Student: The target is the bacterial ATP-dependent Clp protease adapter protein ClpS.

Target sequence: MTQSSYNPIEQEGSPELLLQEKIRRPKMYQVLLHNDNYTTMEFVVSILMKIFRKTMEQATSIMLSVHRKGIGVAGVYTRELAETKVNTTHMLAREAGFPLRCTLQEVDE

Starting minibinder sequence: PGFGAPLPHARRRASTRRLILLMLDHLQEHGKLSPEDAARIEAEMDRHLAANDFDALAIIIERLINIARQ

Computed backbone of the complex, before any changes:
Amino acid sequence: MTQSSYNPIEQEGSPELLLQEKIRRPKMYQVLLHNDNYTTMEFVVSILMKIFRKTMEQATSIMLSVHRKGIGVAGVYTRELAETKVNTTHMLAREAGFPLRCTLQEVDE
Amino acid sequence: PGFGAPLPHARRRASTRRLILLMLDHLQEHGKLSPEDAARIEAEMDRHLAANDFDALAIIIERLINIARQ
Repeated sequence: MTQSSYNPIEQEGSPELLLQEKIRRPKMYQVLLHNDNYTTMEFVVSILMKIFRKTMEQATSIMLSVHRKGIGVAGVYTRELAETKVNTTHMLAREAGFPLRCTLQEVDE
Repeated sequence: PGFGAPLPHARRRASTRRLILLMLDHLQEHGKLSPEDAARIEAEMDRHLAANDFDALAIIIERLINIARQ
């Protein structure tokens, strides 16, 4: 008869429940594009727009980072989405004949 | 063994040229670049393409990004 714990007063998001939700935030992964001597600038921009949903300006800026620094961040996603974007990028690159390398890395490293 | 295949620089020139022309067209469509300024940038691009100066071409691309941000 102490079933008062099931109680409508608590359903609107008690502080404890809100804190637990914040603590359980999913791990985030950055997706990285790596420079090579064969993949064209135009193809990298197209991938960033199509797969990573970047505007032309954003995609070209990231592509320049890949060209100049060897690496660029294509975006940050949950693990499953990041893995899907990595795999899709590789599939499209190989179909186009490019060795473009795409990897993921946990953000809190 | 392949003969008649384009040189690696020729492929890079063609791809880089297409990218810059797309950016020039995009900026003109959005009113951020005059046709006269686009023509001047295209002439500058063609000089750097002829020299295979991809660092200078990257600088042109960076300038176009900055124009897009304004």

Tutor: All structures and outcomes here are computed predictions, untested by experiment.

Student: What does A68M, in the binder's third helix, do?

Tutor: Predicted affinity increases greatly, and this variant becomes the incumbent. Alanine only grazes target E57, whereas methionine lies against both M56 and E57, so its longer, nonpolar side chain probably buries more surface. The pose also shifts: binder F3 gains backbone hydrogen bonds with target N35 and D36, while binder S15 loses its hydrogen bond to target T40.

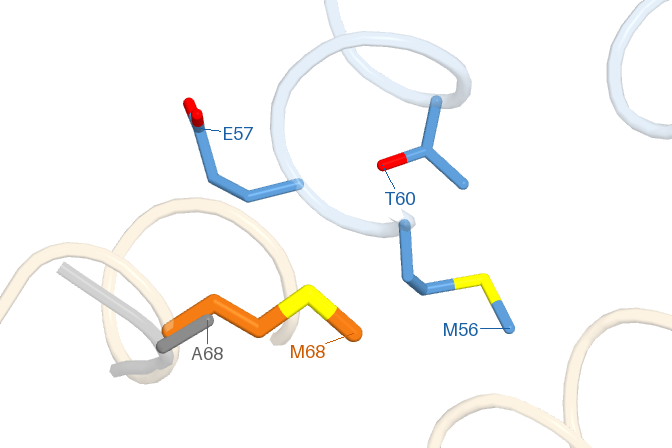
A68M beside target M56, E57 and T60, with the old side chain gray, the new one orange and target residues blue. The close-ups each come from a single predicted structure, whose polar contacts are dashed; the description keeps to bonds found in a majority of the models.

Student: And I61S, in the same helix?

Tutor: It ranks far below the incumbent. Isoleucine makes light contact with target M41, M63 and L64. A small polar serine may suit that hydrophobic patch poorly, but the variant has no reliable pose from which to read new contacts.

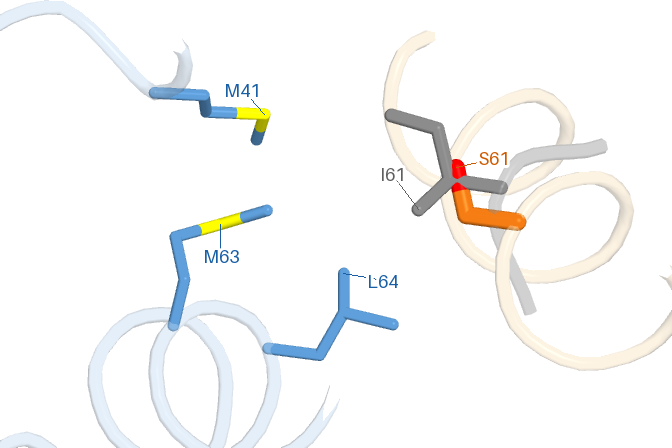
I61S with target M41, M63 and L64.

Student: What about G2I, in the binder's N-terminal loop?

Tutor: It is predicted to impair binding. Glycine brushes target N35, D36, N37 and H67, while isoleucine finds no lasting contact, and binder F3 and G4 lose backbone hydrogen bonds to the target. A branched side chain may keep the loop from settling there.

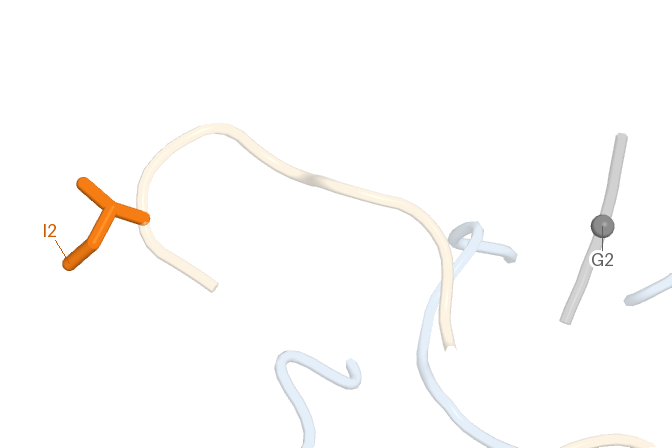
G2I, with the old binder laid onto the new pose and no target residue near enough to draw.

Student: How does S15A, in the first helix, compare?

Tutor: It scores about level with the incumbent. Either residue rests against target T40, so the serine hydroxyl appears dispensable.

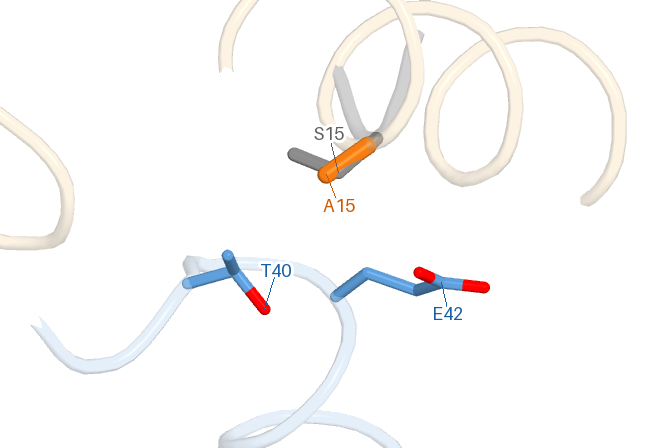
S15A with target T40 and E42.

Student: What happens with R18F, further along that helix?

Tutor: The predicted effect is negative. Arginine lies against target E42 and forms a salt bridge with it; phenylalanine keeps only the packing. Either the lost charge or a rigid aromatic ring beside a carboxylate could be responsible, and this variant cannot separate the two.

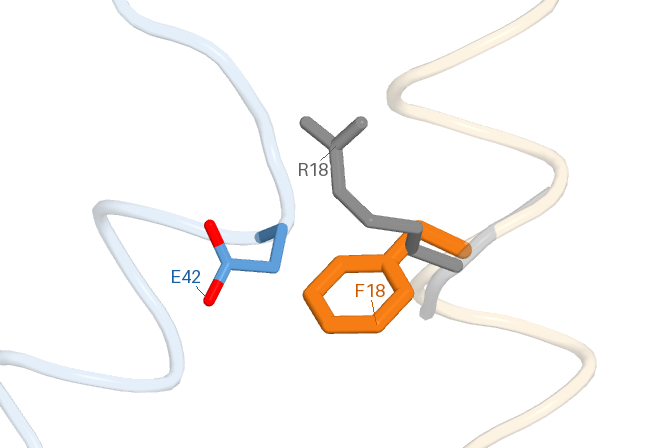
R18F with target E42.

Student: And S15E?

Tutor: Predicted affinity decreases sharply. Glutamate still touches target T40, but brings a negative charge close to target E42, so repulsion is a likely cause. Binder G4 and A5 also lose their backbone hydrogen bonds with target N37.

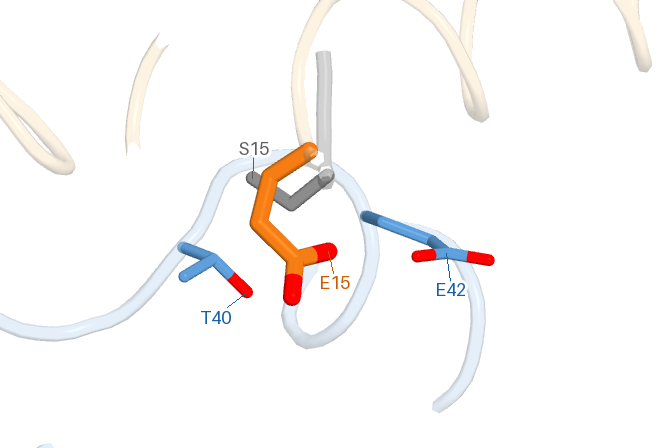
S15E with target T40 and E42.

Student: How does L22K, also in the first helix, fare?

Tutor: It ranks higher and joins A68M in the incumbent. Leucine only skims target E42 and M56, whereas lysine forms a salt bridge with E42. A flexible, positively charged side chain seems to make better use of that acidic neighbor.

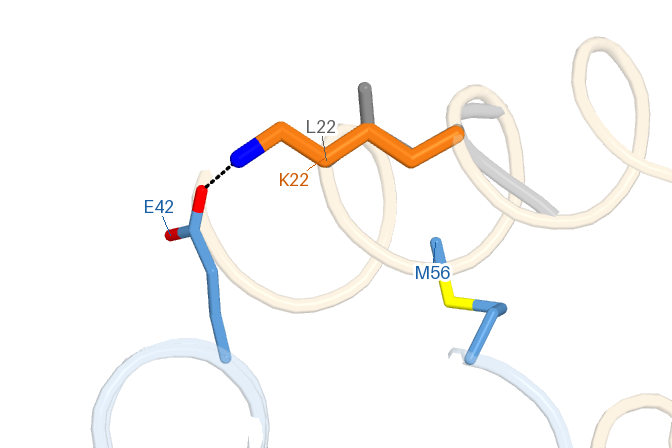
L22K with target E42 and M56.

Student: Back in the loop, what does F3Q do?

Tutor: Predicted affinity is essentially unchanged. Phenylalanine nestles among target N35, T39, M41, V44, M63, V66 and H67, and its backbone hydrogen bonds to N35, D36 and H67. Glutamine holds no stable contact, and neighboring loop residues lose backbone bonds too. Binder I61 gains packing against target M63, but the contacts do not explain why so much loss costs so little.

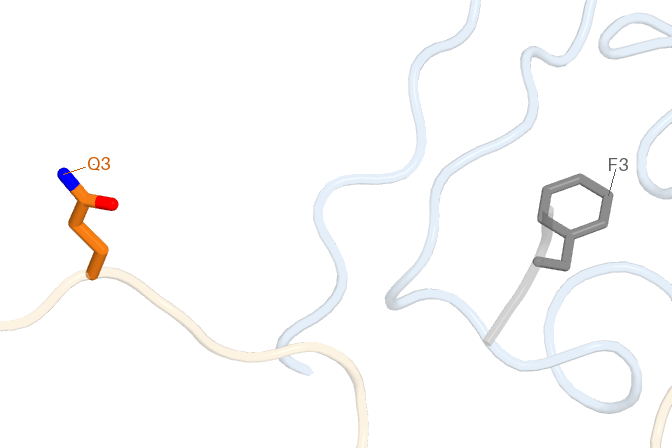
F3Q, with the old binder laid onto the new pose and no target residue close enough to show.

Student: What about L19M, in the first helix?

Tutor: This replacement scores below the incumbent. Leucine sits against target M41, E42 and V45; methionine loses V45, and the pose shifts. Binder R12 and S15 pick up hydrogen bonds, while binder F3 loses its hold on target N35. Leucine's branched shape may fit this largely hydrophobic surface better than a longer, unbranched chain.

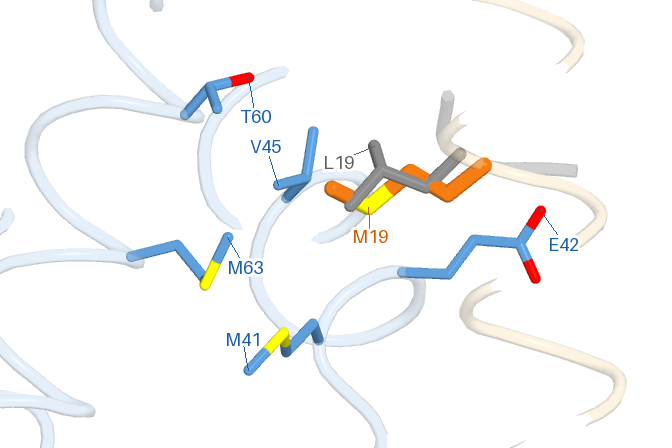
L19M with target M41, E42, V45, T60 and M63.

Student: And A5N, in the loop?

Tutor: The predicted effect is neutral. Both residues touch target N37 and share a backbone hydrogen bond with it, an interaction that needs no particular side chain.

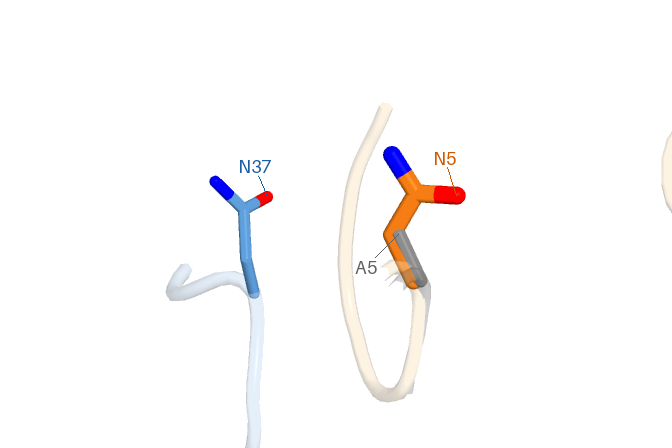
A5N with target N37.

Student: How does F3V rank?

Tutor: About the same as the incumbent. Valine keeps none of phenylalanine's steady contacts, nearby backbone bonds disappear, and binder I61 again meets target M63. With both a polar and a small hydrophobic replacement tolerated, the ranking does not seem to depend on the aromatic ring.

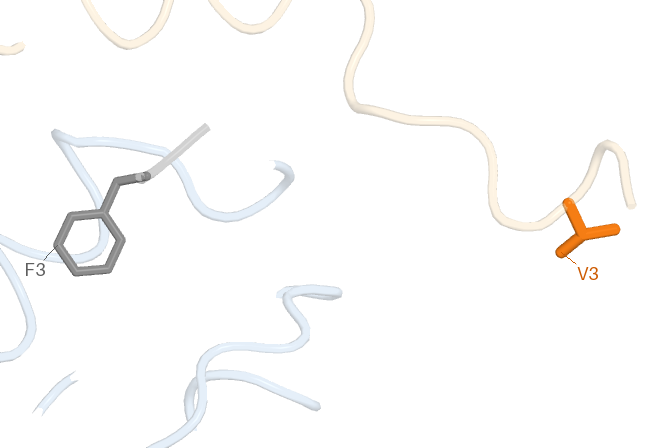
F3V, with the old binder laid onto the new pose and no target residue within drawing range.

Student: What does L19I do?

Tutor: It is predicted to impair binding severely. Isoleucine retains target V45 but loses M41 and E42, and binder G2 and F3 lose hydrogen bonds to target N37 and N35. Isoleucine is leucine's size but branches closer to the backbone, which suggests that shape matters here beyond hydrophobicity.

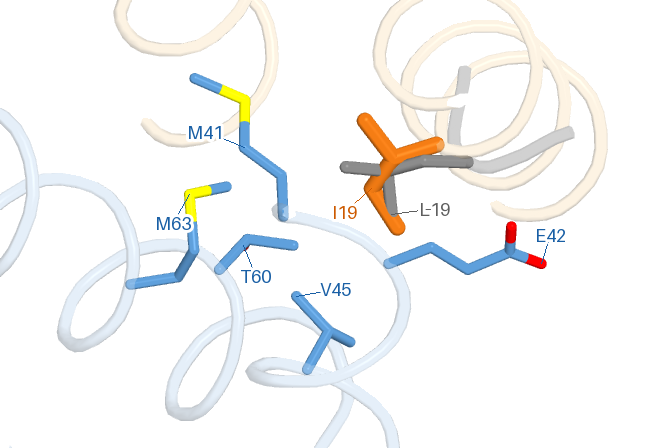
L19I with target M41, E42, V45, T60 and M63.

Student: And L19H?

Tutor: That variant ranks far lower. In a shifted pose, histidine touches target V45 and hydrogen bonds to T60, but gives up M41 and E42, and the binder's loop again loses contacts. A polar ring seems a poor substitute for leucine, even with a new hydrogen bond. None of these replacements spans target M41 and V45 as leucine does.

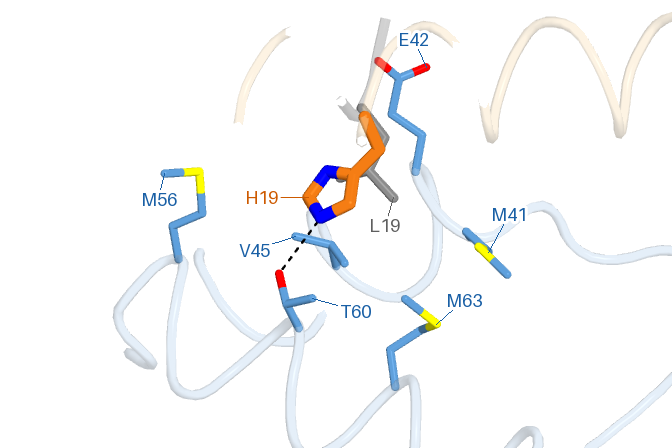
L19H with target M41, E42, V45, M56, T60 and M63.

Student: What happens with P6G, in the loop?

Tutor: It is predicted to improve binding, and the incumbent now carries it with A68M and L22K. Proline leans on target N37 and Y38; glycine instead forms a backbone hydrogen bond with N37. Binder L7 now covers target Y38, and binder F3 reaches target L100. Proline restricts the backbone and lacks an amide hydrogen, so removing it plausibly lets the loop pair more fully with the target.

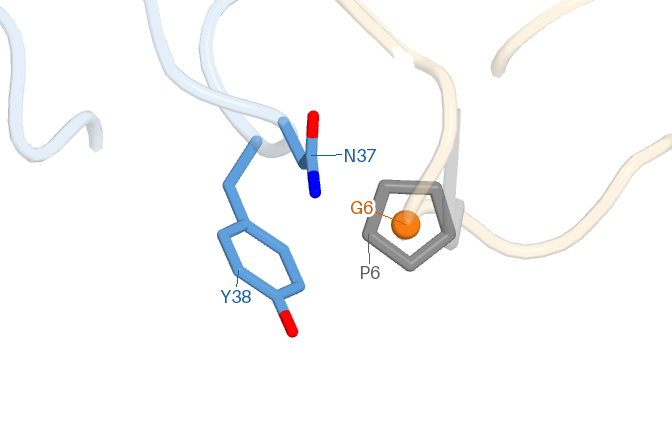
P6G with target N37 and Y38.

Student: What about G6Y at that same position?

Tutor: The ranking hardly moves, so glycine stays. Tyrosine keeps the backbone bond and adds packing against target N37 and Y38, while binder G4 and A5 each lose an interaction with N37. This fits the idea that the earlier gain comes from removing proline more than from glycine itself.

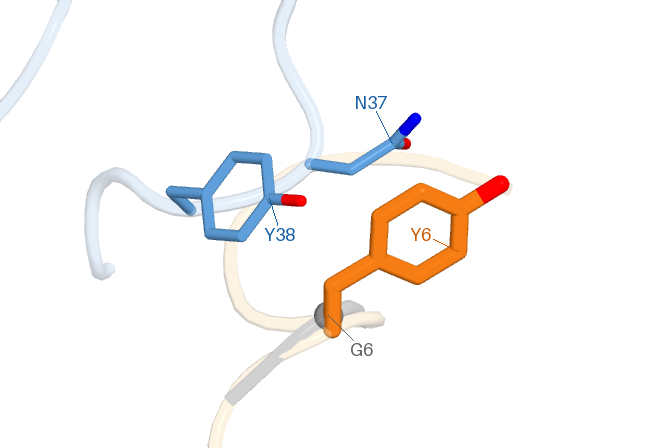
G6Y with target N37 and Y38.

Student: And A5Q, next door?

Tutor: Predicted affinity stays about the same. Glutamine preserves alanine's packing and backbone bond with target N37, and, as with asparagine, its amide brings no apparent benefit.

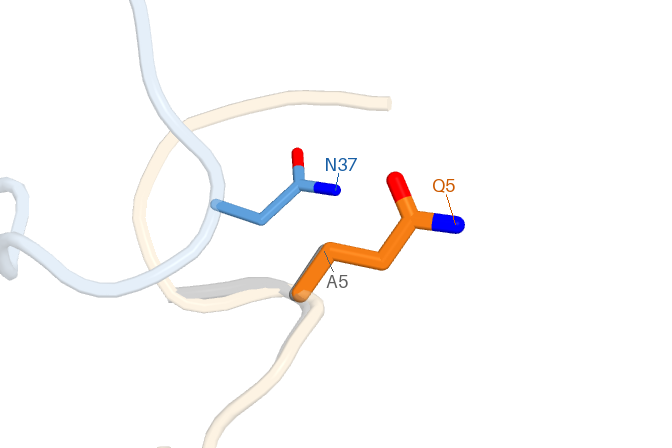
A5Q with target N37.

Student: How does R69I, at the end of the third helix, fare?

Tutor: It scores on a par with the incumbent. Arginine lies along target E57, forms a salt bridge with it and hydrogen bonds to target S61, while isoleucine makes no persistent contact. Those polar interactions may be worth little, perhaps because water competes for them.

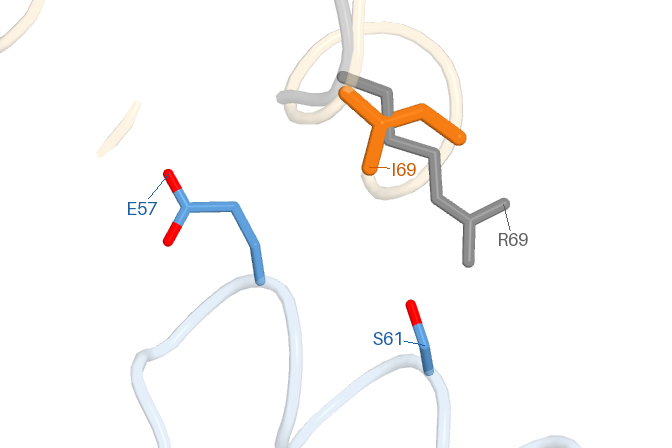
R69I with target E57 and S61.

Student: What does R18I do?

Tutor: It has little predicted effect. Isoleucine stays against target E42 without the salt bridge. Since R18F loses the same bridge and ranks lower, the ring's bulk or shape is the likelier problem there. The comparison is imperfect, though, because binder K22 now supplies its own bridge to E42.

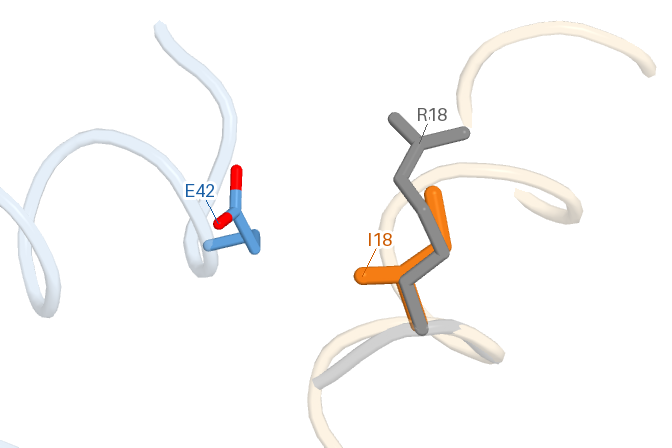
R18I with target E42.

Student: And R69N?

Tutor: It ranks alongside the incumbent, which is kept. Asparagine only brushes target E57 and S61, losing arginine's salt bridge and hydrogen bond, while binder H26 gains packing and a hydrogen bond with target E57. That could compensate, although R69I is tolerated without it.

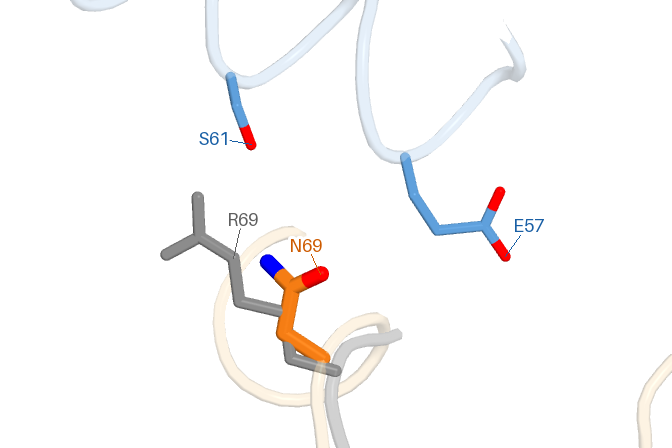
R69N with target E57 and S61.

Student: Which design is best overall?

Tutor: The one combining A68M, L22K and P6G. It ranks far above the start, and its interface is predicted with confidence.

Final sequence: PGFGAGLPHARRRASTRRLILKMLDHLQEHGKLSPEDAARIEAEMDRHLAANDFDALAIIIERLINIMRQ

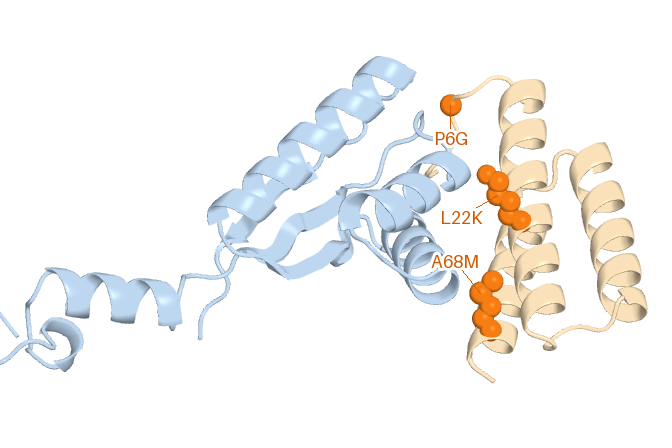
The whole final complex, with the target pale blue, the binder pale orange and side chains that differ from the start as orange spheres.

Student: So what does this target want from a binder?

Tutor: The predictions favor well-fitted hydrophobic side chains on the binder's helices: leucine at 19 across target M41 and V45, methionine at 68 against target M56 and E57, and isoleucine over serine at 61. Near target E42, they favor lysine at binder position 22 and a small, uncharged residue at 15. In the binder's loop, they favor glycine at 2 and a backbone at 6 that can hydrogen bond with target N37.

Binder positions 3, 5 and 69 tolerate the replacements tried, despite the extensive contacts of F3. Binder M23, H26, E62 and I65 also meet the target, but no variant tests them. The predictions argue against negative charge at 15, phenylalanine at 18, isoleucine at 2, proline at 6, and trading leucine 19 even for a close chemical relative.